# Mutations in a minibinder against a Pentapetalae bHLH protein

The target was a bHLH domain-containing protein from Pentapetalae.

Target sequence: MSSRRSRSRQSGASAEITDAQITDLVSKLQQLIPELRARRSDKVSSAKVLQETCNYIKNLHREVDDLSDRLSELLANTDSNSAQAAIIRSLLM

Starting binder sequence: MSIKEYKRELKKIIRKLERLAYNRKEISKDFKELVKGLKEEYSEEERKEMIDKQQKILKDIYKRAKIVKKEFKELLEEAEELEEALEEENN

Predicted structure:
């Protein structure tokens, strides 16, 4: 009759503990993502959290990929004969 | 994917994302400092110190940018794989 009861009970207890750990980990991800941290986080699904994590990673990469363009724009907006422009040129070489 | 494996992947993503976000934040701070220094006027006597300071800022930006670029692809792949695994479970 209840030959599966002990395994089911132990599995249920393990699943509950694991679920609590997963909930905590998802909450930590939400706090790392600015878009989700500013909103009501308790209404965001795990799937949405992971989707926004991927978007945030892409944004971080894009910001870093643009570093050389940003430095070149800074040089172009500085007086070409100024001490500041000379410093930038020496550092980029 | 097992619950144990899912937890492990979440922990890895969190740690790597914390490192990437920290490095991006520091890059932003260093870039602002670089821009601030470029807007100031310096005497001939101050120029050497200013050059040394700006060189350090650029080297720090470059170092952190290498970290972000090196780890970006792996982290994105891990996060996308976990997202896909969750989507399949919901179908």
């Amino acid at each position: 009759m209840s030959s599966r009861r002990s395994r089911s009970r132990q599995s249920g207890a393990s699943a509950e503990i694991t679920d609590a750990q997963i909930t905590d980990l998802v909450s930590k991800l939400q706090q790392l993502i600015p878009e989700l941290r500013a909103r009501r986080s308790d209404k965001v699904s795990s799937a949405k959290v992971l989707q926004e994590t991927c978007n945030y990673i892409k944004n971080l990469h894009r910001e870093v990929d643009d570093l050389s363009d940003r430095l070149s724009e800074l040089l172009a907006n500085t007086d070409s004969n100024s001490a500041q422009a000379a410093i930038i040129r020496s550092l980029l070489m | 994917m097992s619950i144990k494996e899912y937890k492990r992947e979440l922990k890895k993503i969190i740690r790597k994302l914390e490192r990437l976000a920290y490095n991006r934040k520091e890059i932003s701070k260093d870039f602002k400092e670089l821009v601030k220094g470029l807007k100031e006027e310096y005497s001939e006597e101050e120029r050497k110190e200013m050059i040394d300071k700006q060189q350090k800022i650029l080297k720090d930006i470059y170092k952190r940018a290498k970290i972000v670029k090196k780890e970006f692809k792996e982290l994105l792949e891990e996060a996308e794989e976990l997202e896909e695994a969750l989507e399949e479970e919901n179908n």

All structures, and the binding outcomes drawn from them, were computed rather than measured.

## Both ends of the interface and the binder's first helix

The first variant changed binder lysine 7 to threonine, leucine 38 to tyrosine and glutamate 83 to valine, and was predicted to improve binding. Thr7 gave up a hydrogen bond to target Gln21, while position 38 traded target Leu74 and Gln84 for Ala85, keeping Ile88. Position 83 moved from target Gln51 to Leu50, a plausible nonpolar match for valine. The binder also shifted, and no single mutation could be credited. This variant became the parent, the base for further mutations.

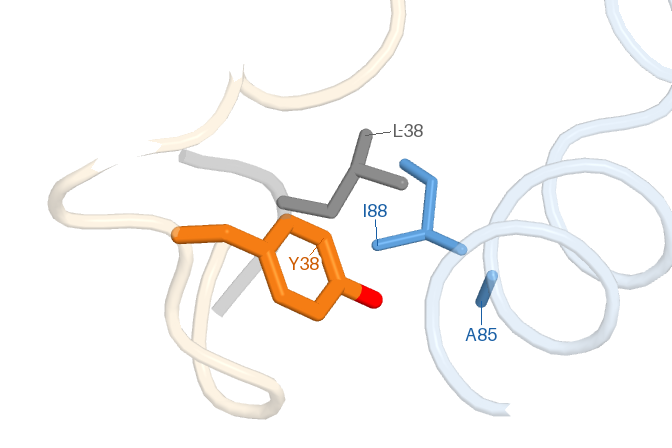
Leucine 38 to tyrosine near target Ala85 and Ile88, with the old side chain (gray) overlaid on the new pose, the new one orange and target residues blue. In every panel, a dashed line is a polar contact in that particular model; the text goes by what most predictions agree on, which may be fewer bonds.

Changing leucine 17 to alanine, glutamate 45 to aspartate and alanine 65 to glycine was predicted to be severely damaging. No reliable complex emerged. Alanine may have been too short to replace Leu17 against target Tyr56, and glycine may have loosened the binder's second helix.

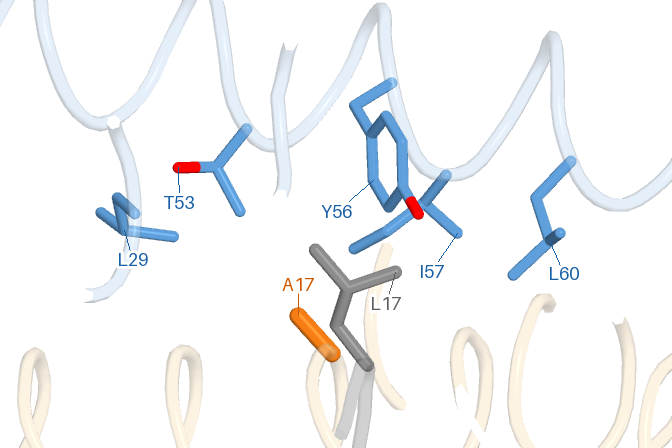
Leucine 17 to alanine, with target Leu29, Tyr56 and Leu60.

A variant with serine 28 to glycine and tyrosine 38 to phenylalanine underperformed the parent in silico. Position 28 had no stable target contact in either form. Phe38, lacking the hydroxyl, lay against target Leu74, Thr78, Gln84 and Ile88, but the binder shifted, and its Arg24, Phe31 and Val35 lost target Val64, Leu91 and Leu92, respectively. These losses may have outweighed the new contacts.

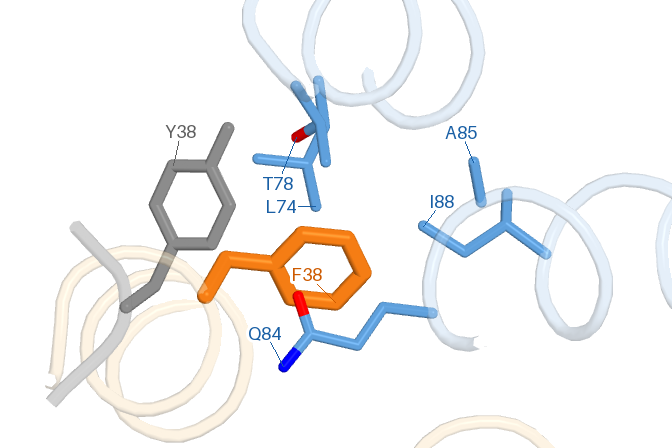
Tyrosine 38 to phenylalanine, overlaid in the new pose near target Leu74, Thr78, Gln84 and Ile88.

Together, leucine 10 to valine and leucine 86 to phenylalanine were predicted to impair binding greatly. The leucines had touched target Leu25 and Ala47, respectively, and the variant could not be placed with confidence. Shorter reach at position 10 or crowding at position 86 could have been responsible.

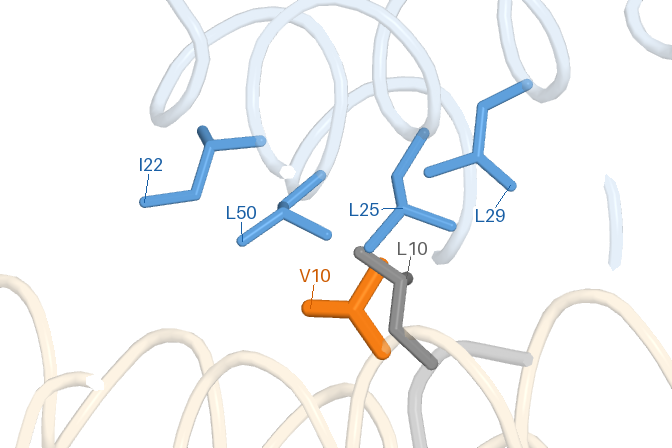
Leucine 10 to valine among target Ile22, Leu25, Leu29 and Leu50.

Mutating isoleucine 14 to leucine and lysine 48 to serine gave a much poorer predicted binder. Leu14 kept target Lys28 and Leu29 but lost Leu25, and distant contacts with target Val64 and Leu75 also lapsed. Because position 48 had no regular target partner, losing isoleucine's branch near the backbone was the likelier factor.

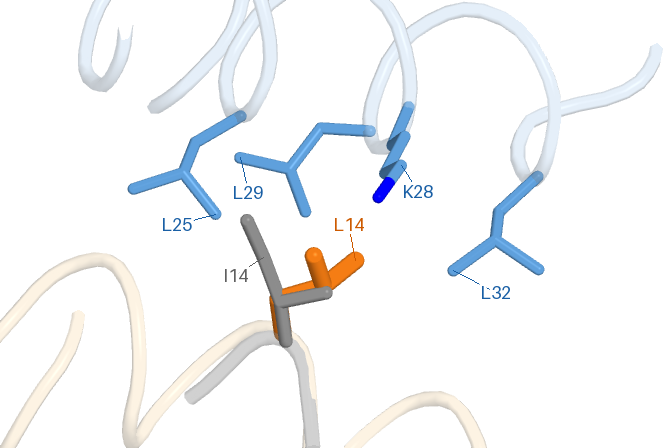
Isoleucine 14 to leucine beside target Leu25, Lys28 and Leu29.

The combination of isoleucine 14 to phenylalanine, glutamate 45 to lysine and lysine 69 to isoleucine also underperformed sharply in silico. Its binding position was uncertain. The ring may have fitted poorly between target Leu25 and Leu29, and isoleucine could not reproduce the salt bridge from Lys69 to target Asp65.

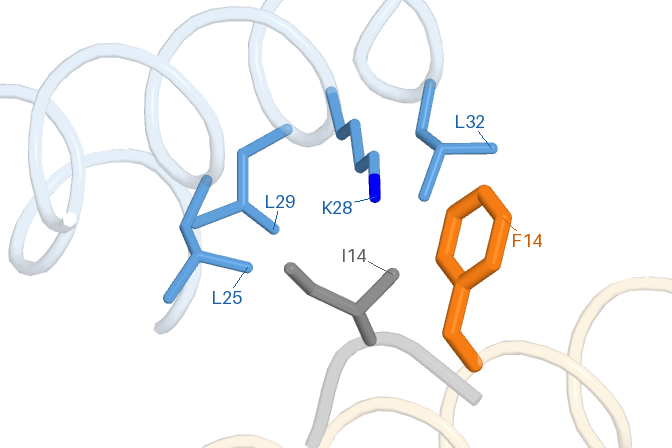
Isoleucine 14 to phenylalanine, superimposed on the parent's pose near target Leu25, Lys28 and Leu29.

## Along the target's long helix

Changing glutamate 44 to glutamine and glutamate 80 to leucine was predicted to be highly damaging. No dependable complex was modelled, although Glu44 had lacked a stable contact and Glu80 had only grazed target Cys54. The contacts did not explain this result.

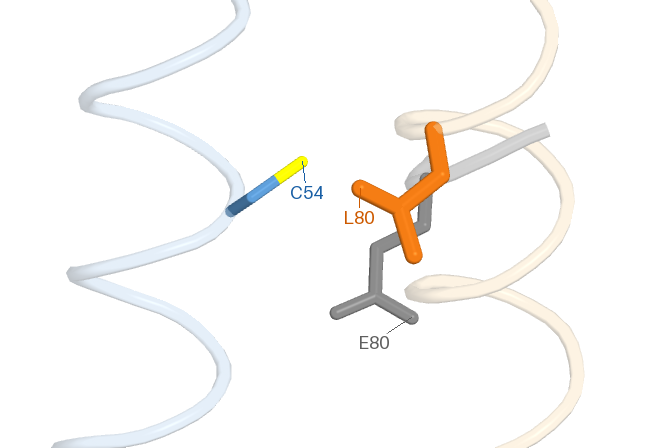
Glutamate 80 to leucine near target Cys54.

The next variant, arginine 24 to lysine with glutamate 87 to asparagine, outperformed the parent in silico. Lys24 preserved the salt bridge to target Glu63 and the contacts with target Leu60 and Val64, and additionally packed against that glutamate. Its slimmer tip may have suited this partly acidic, partly nonpolar patch, although an indirect effect of Asn87, which had no lasting partner, remained possible. Both mutations were carried forward.

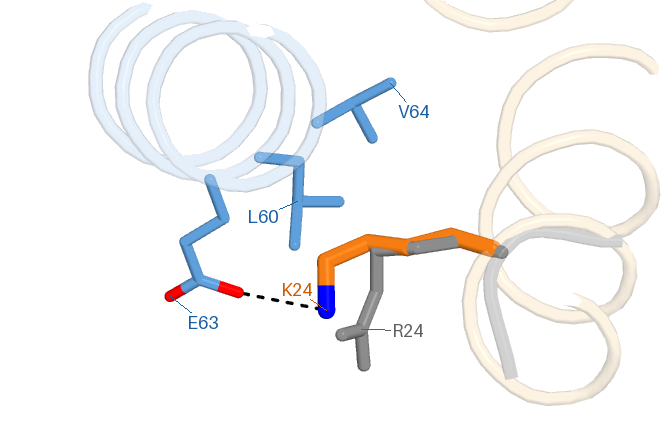
Arginine 24 to lysine with target Leu60, Glu63 and Val64.

Leucine 17 to glutamine, phenylalanine 31 to leucine and alanine 65 to phenylalanine together greatly impaired predicted binding, leaving the binder's placement unresolved. Glutamine offered target Tyr56 a polar partner, and leucine probably could not span target Leu71, Leu74 and Leu91 as Phe31 had. A ring at position 65 may also have crowded target Val64 and Leu71, which alanine had just reached.

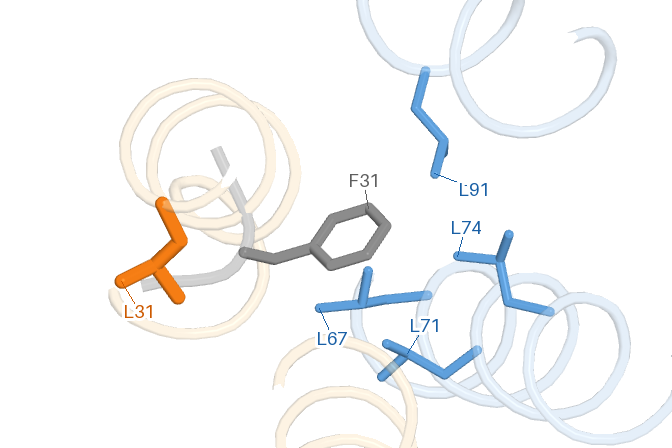
Phenylalanine 31 to leucine, superimposed on the parent's pose near target Leu67, Leu71, Leu74 and Leu91.

Pairing phenylalanine 72 to leucine with leucine 86 to alanine was predicted to be advantageous. Leu72 retained target Leu60 and His61 but released Val64, and binder Tyr62 lost target Ser68. Ala86 brushed target Leu50, whereas Leu86 had by then lacked a consistent partner. The contacts offered no clear reason for the gain. This variant became the parent.

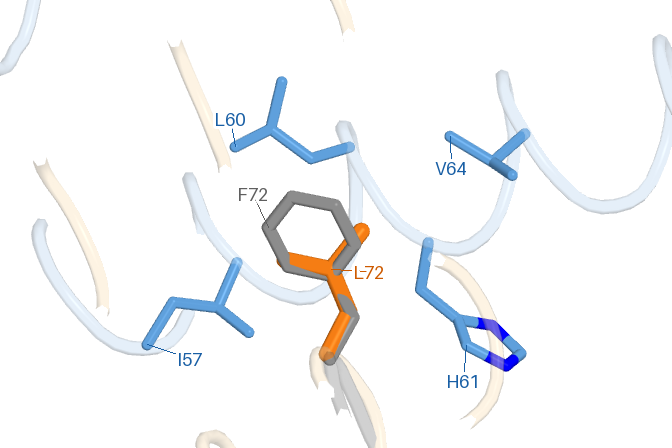
Phenylalanine 72 to leucine beside target Leu60, His61 and Val64.

## Edges and center of the contact surface

Tyrosine 38 to leucine with valine 83 to leucine was predicted to be tolerated, with no clear benefit. Tyr38 no longer engaged the target steadily, whereas Leu38 touched target Ile87 and made a backbone hydrogen bond to target Gln84. Leu83 extended beyond target Leu50 to Ala47 and Gln51. These peripheral contacts apparently added little, and the parent was retained.

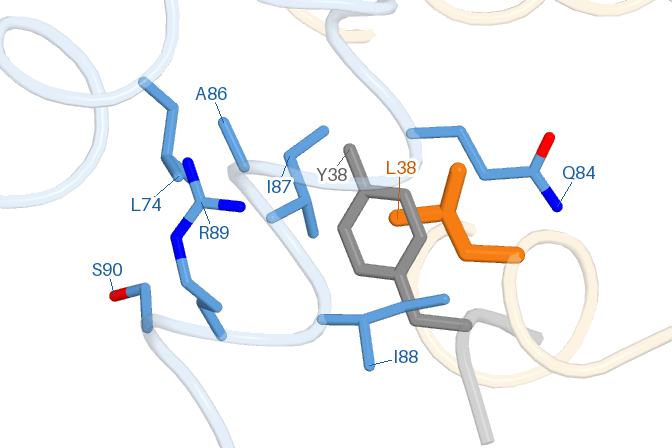
Tyrosine 38 to leucine near target Gln84, Ile87 and Ile88.

With lysine 59 to phenylalanine and alanine 79 to serine, the design became a far poorer predicted binder and had no trustworthy pose. The flexible lysine had rested on target Leu75, where a rigid ring may not have fitted. Serine introduced a possibly unwelcome hydroxyl where alanine had lightly met target Cys54 and Ile57.

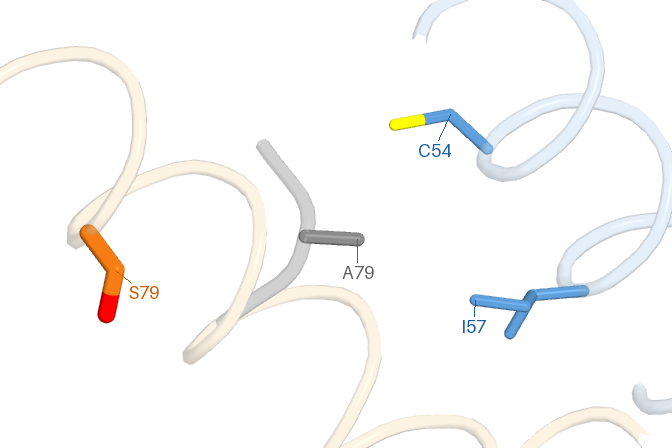
Alanine 79 to serine, superimposed on the parent's pose near target Cys54 and Ile57.

A variant carrying lysine 11 to tryptophan and glutamine 55 to threonine underperformed in silico. Despite its size, Trp11 reached only target Leu25, as lysine had, and the shorter Thr55 merely skimmed target Leu75 and Thr78, the latter being glutamine's former partner. Binder Tyr6 and Leu58 lost target Ile22 and Leu71, respectively, which gains at binder positions 35 and 38 seemingly did not offset.

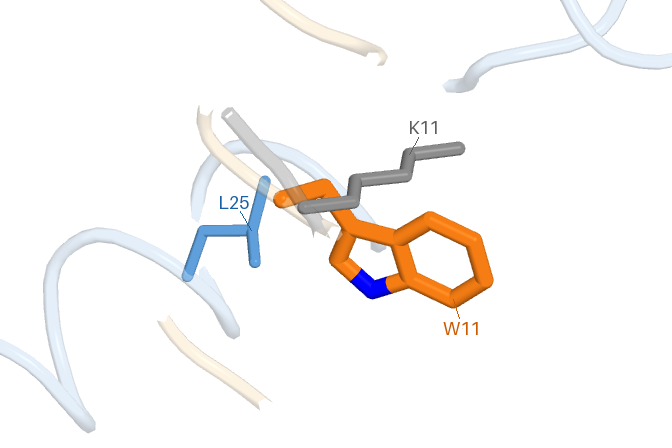
Lysine 11 to tryptophan, overlaid in the new pose beside target Leu25.

Mutating isoleucine 27 to arginine and valine 83 to phenylalanine was predicted to be severely damaging, and no convincing complex formed. Arginine brought a charge where isoleucine had grazed nonpolar target Leu67. Phenylalanine may have been too bulky beside target Leu50, where valine and leucine had both been accommodated.

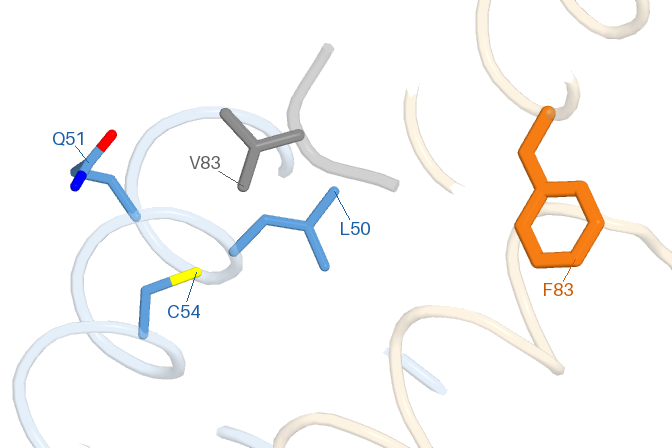
Valine 83 to phenylalanine, superimposed on the parent's pose near target Leu50, Gln51 and Cys54.

Reverting threonine 7 to lysine, tyrosine 38 to leucine and leucine 72 to phenylalanine left predicted binding essentially unchanged. Lys7 regained its hydrogen bond to target Gln21, Leu38 met target Ile87, and Phe72 recovered target Val64. Unless opposing effects cancelled, this suggested that the earlier gains owed more to Val83 and Ala86. The reversions were not kept.

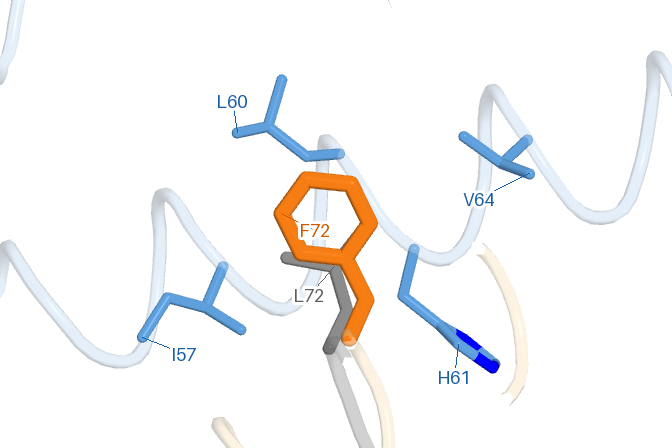
Leucine 72 to phenylalanine beside target Leu60, His61 and Val64.

Isoleucine 27 to tyrosine, leucine 72 to histidine and leucine 76 to asparagine were jointly predicted to impair binding greatly, with no settled binding position. Leu72 had covered target Leu60 and His61, and Leu76 had covered target Cys54, Ile57 and Lys58, so polar replacements probably weakened this packing. Tyrosine's bulk near target Leu67 may also have contributed.

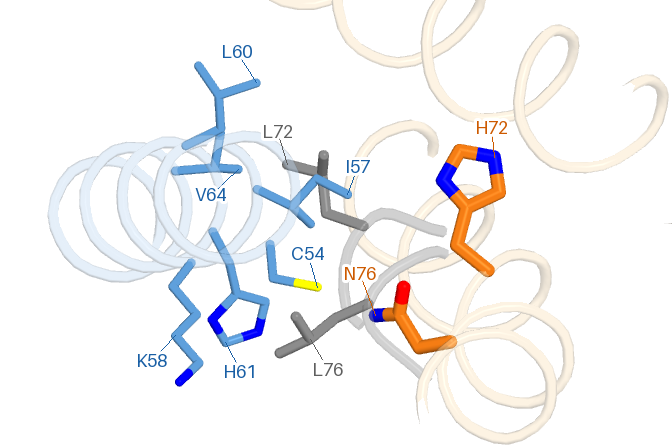
Leucine 72 to histidine and leucine 76 to asparagine, superimposed on the parent's pose near target Cys54, Ile57, Leu60 and His61.

The variant combining glutamate 18 to tryptophan, tyrosine 62 to glutamine and leucine 82 to arginine underperformed heavily in silico and could not be positioned reliably. Glutamine removed a ring that had lain across target Leu71, Ser72 and Leu75. Added bulk at position 18 against target Leu32, or charge at position 82 near target Leu50, could equally have mattered.

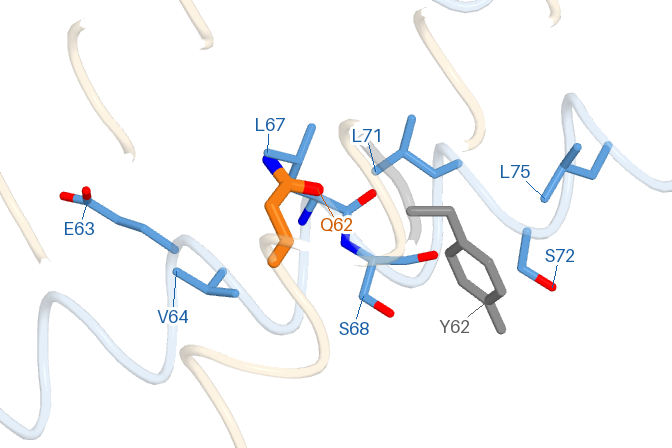
Tyrosine 62 to glutamine, superimposed on the parent's pose near target Leu71, Ser72 and Leu75.

## The whole interface

The best design was the variant that introduced Leu72 and Ala86, having inherited Thr7, Lys24, Tyr38, Val83 and Asn87. It was a far better predicted binder than the starting design, with a confidently modelled interface.

Final binder sequence: MSIKEYTRELKKIIRKLERLAYNKKEISKDFKELVKGYKEEYSEEERKEMIDKQQKILKDIYKRAKIVKKELKELLEEAEELVEAANEENN

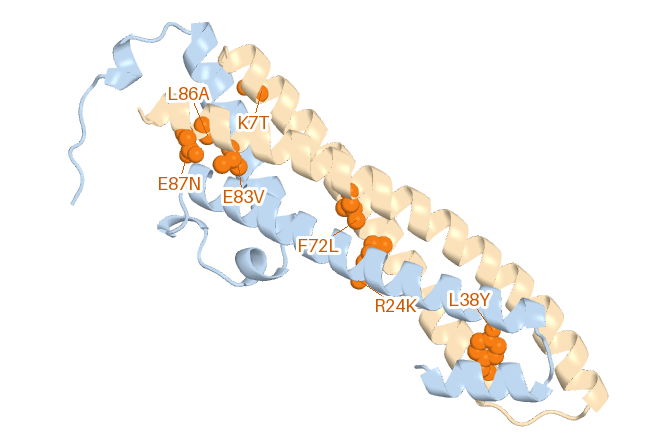
The final complex, with the target pale blue, the binder pale orange and side chains that differ from the start as orange spheres.

The predictions favored a long nonpolar face closely fitted to the target's helices. Binder Leu10 and Ile14 met target Leu25, binder Leu17 met target Tyr56, and binder leucines 72, 75 and 76 covered the target from Cys54 to His61. Binder Phe31, Leu58 and Tyr62 gathered around target Leu71, while binder Lys24 and Lys69 formed salt bridges with target Glu63 and Asp65. Near target Leu50, the predictions favored valine or leucine at binder position 83 and alanine at 86.

They disfavored variants that reshaped Ile14, shortened Leu10 or Leu17, removed the rings at 31 or 62, made positions 72 and 76 polar, or placed phenylalanine at 59, 65, 83 or 86. Because the mutations came in groups, each of these preferences remained an inference.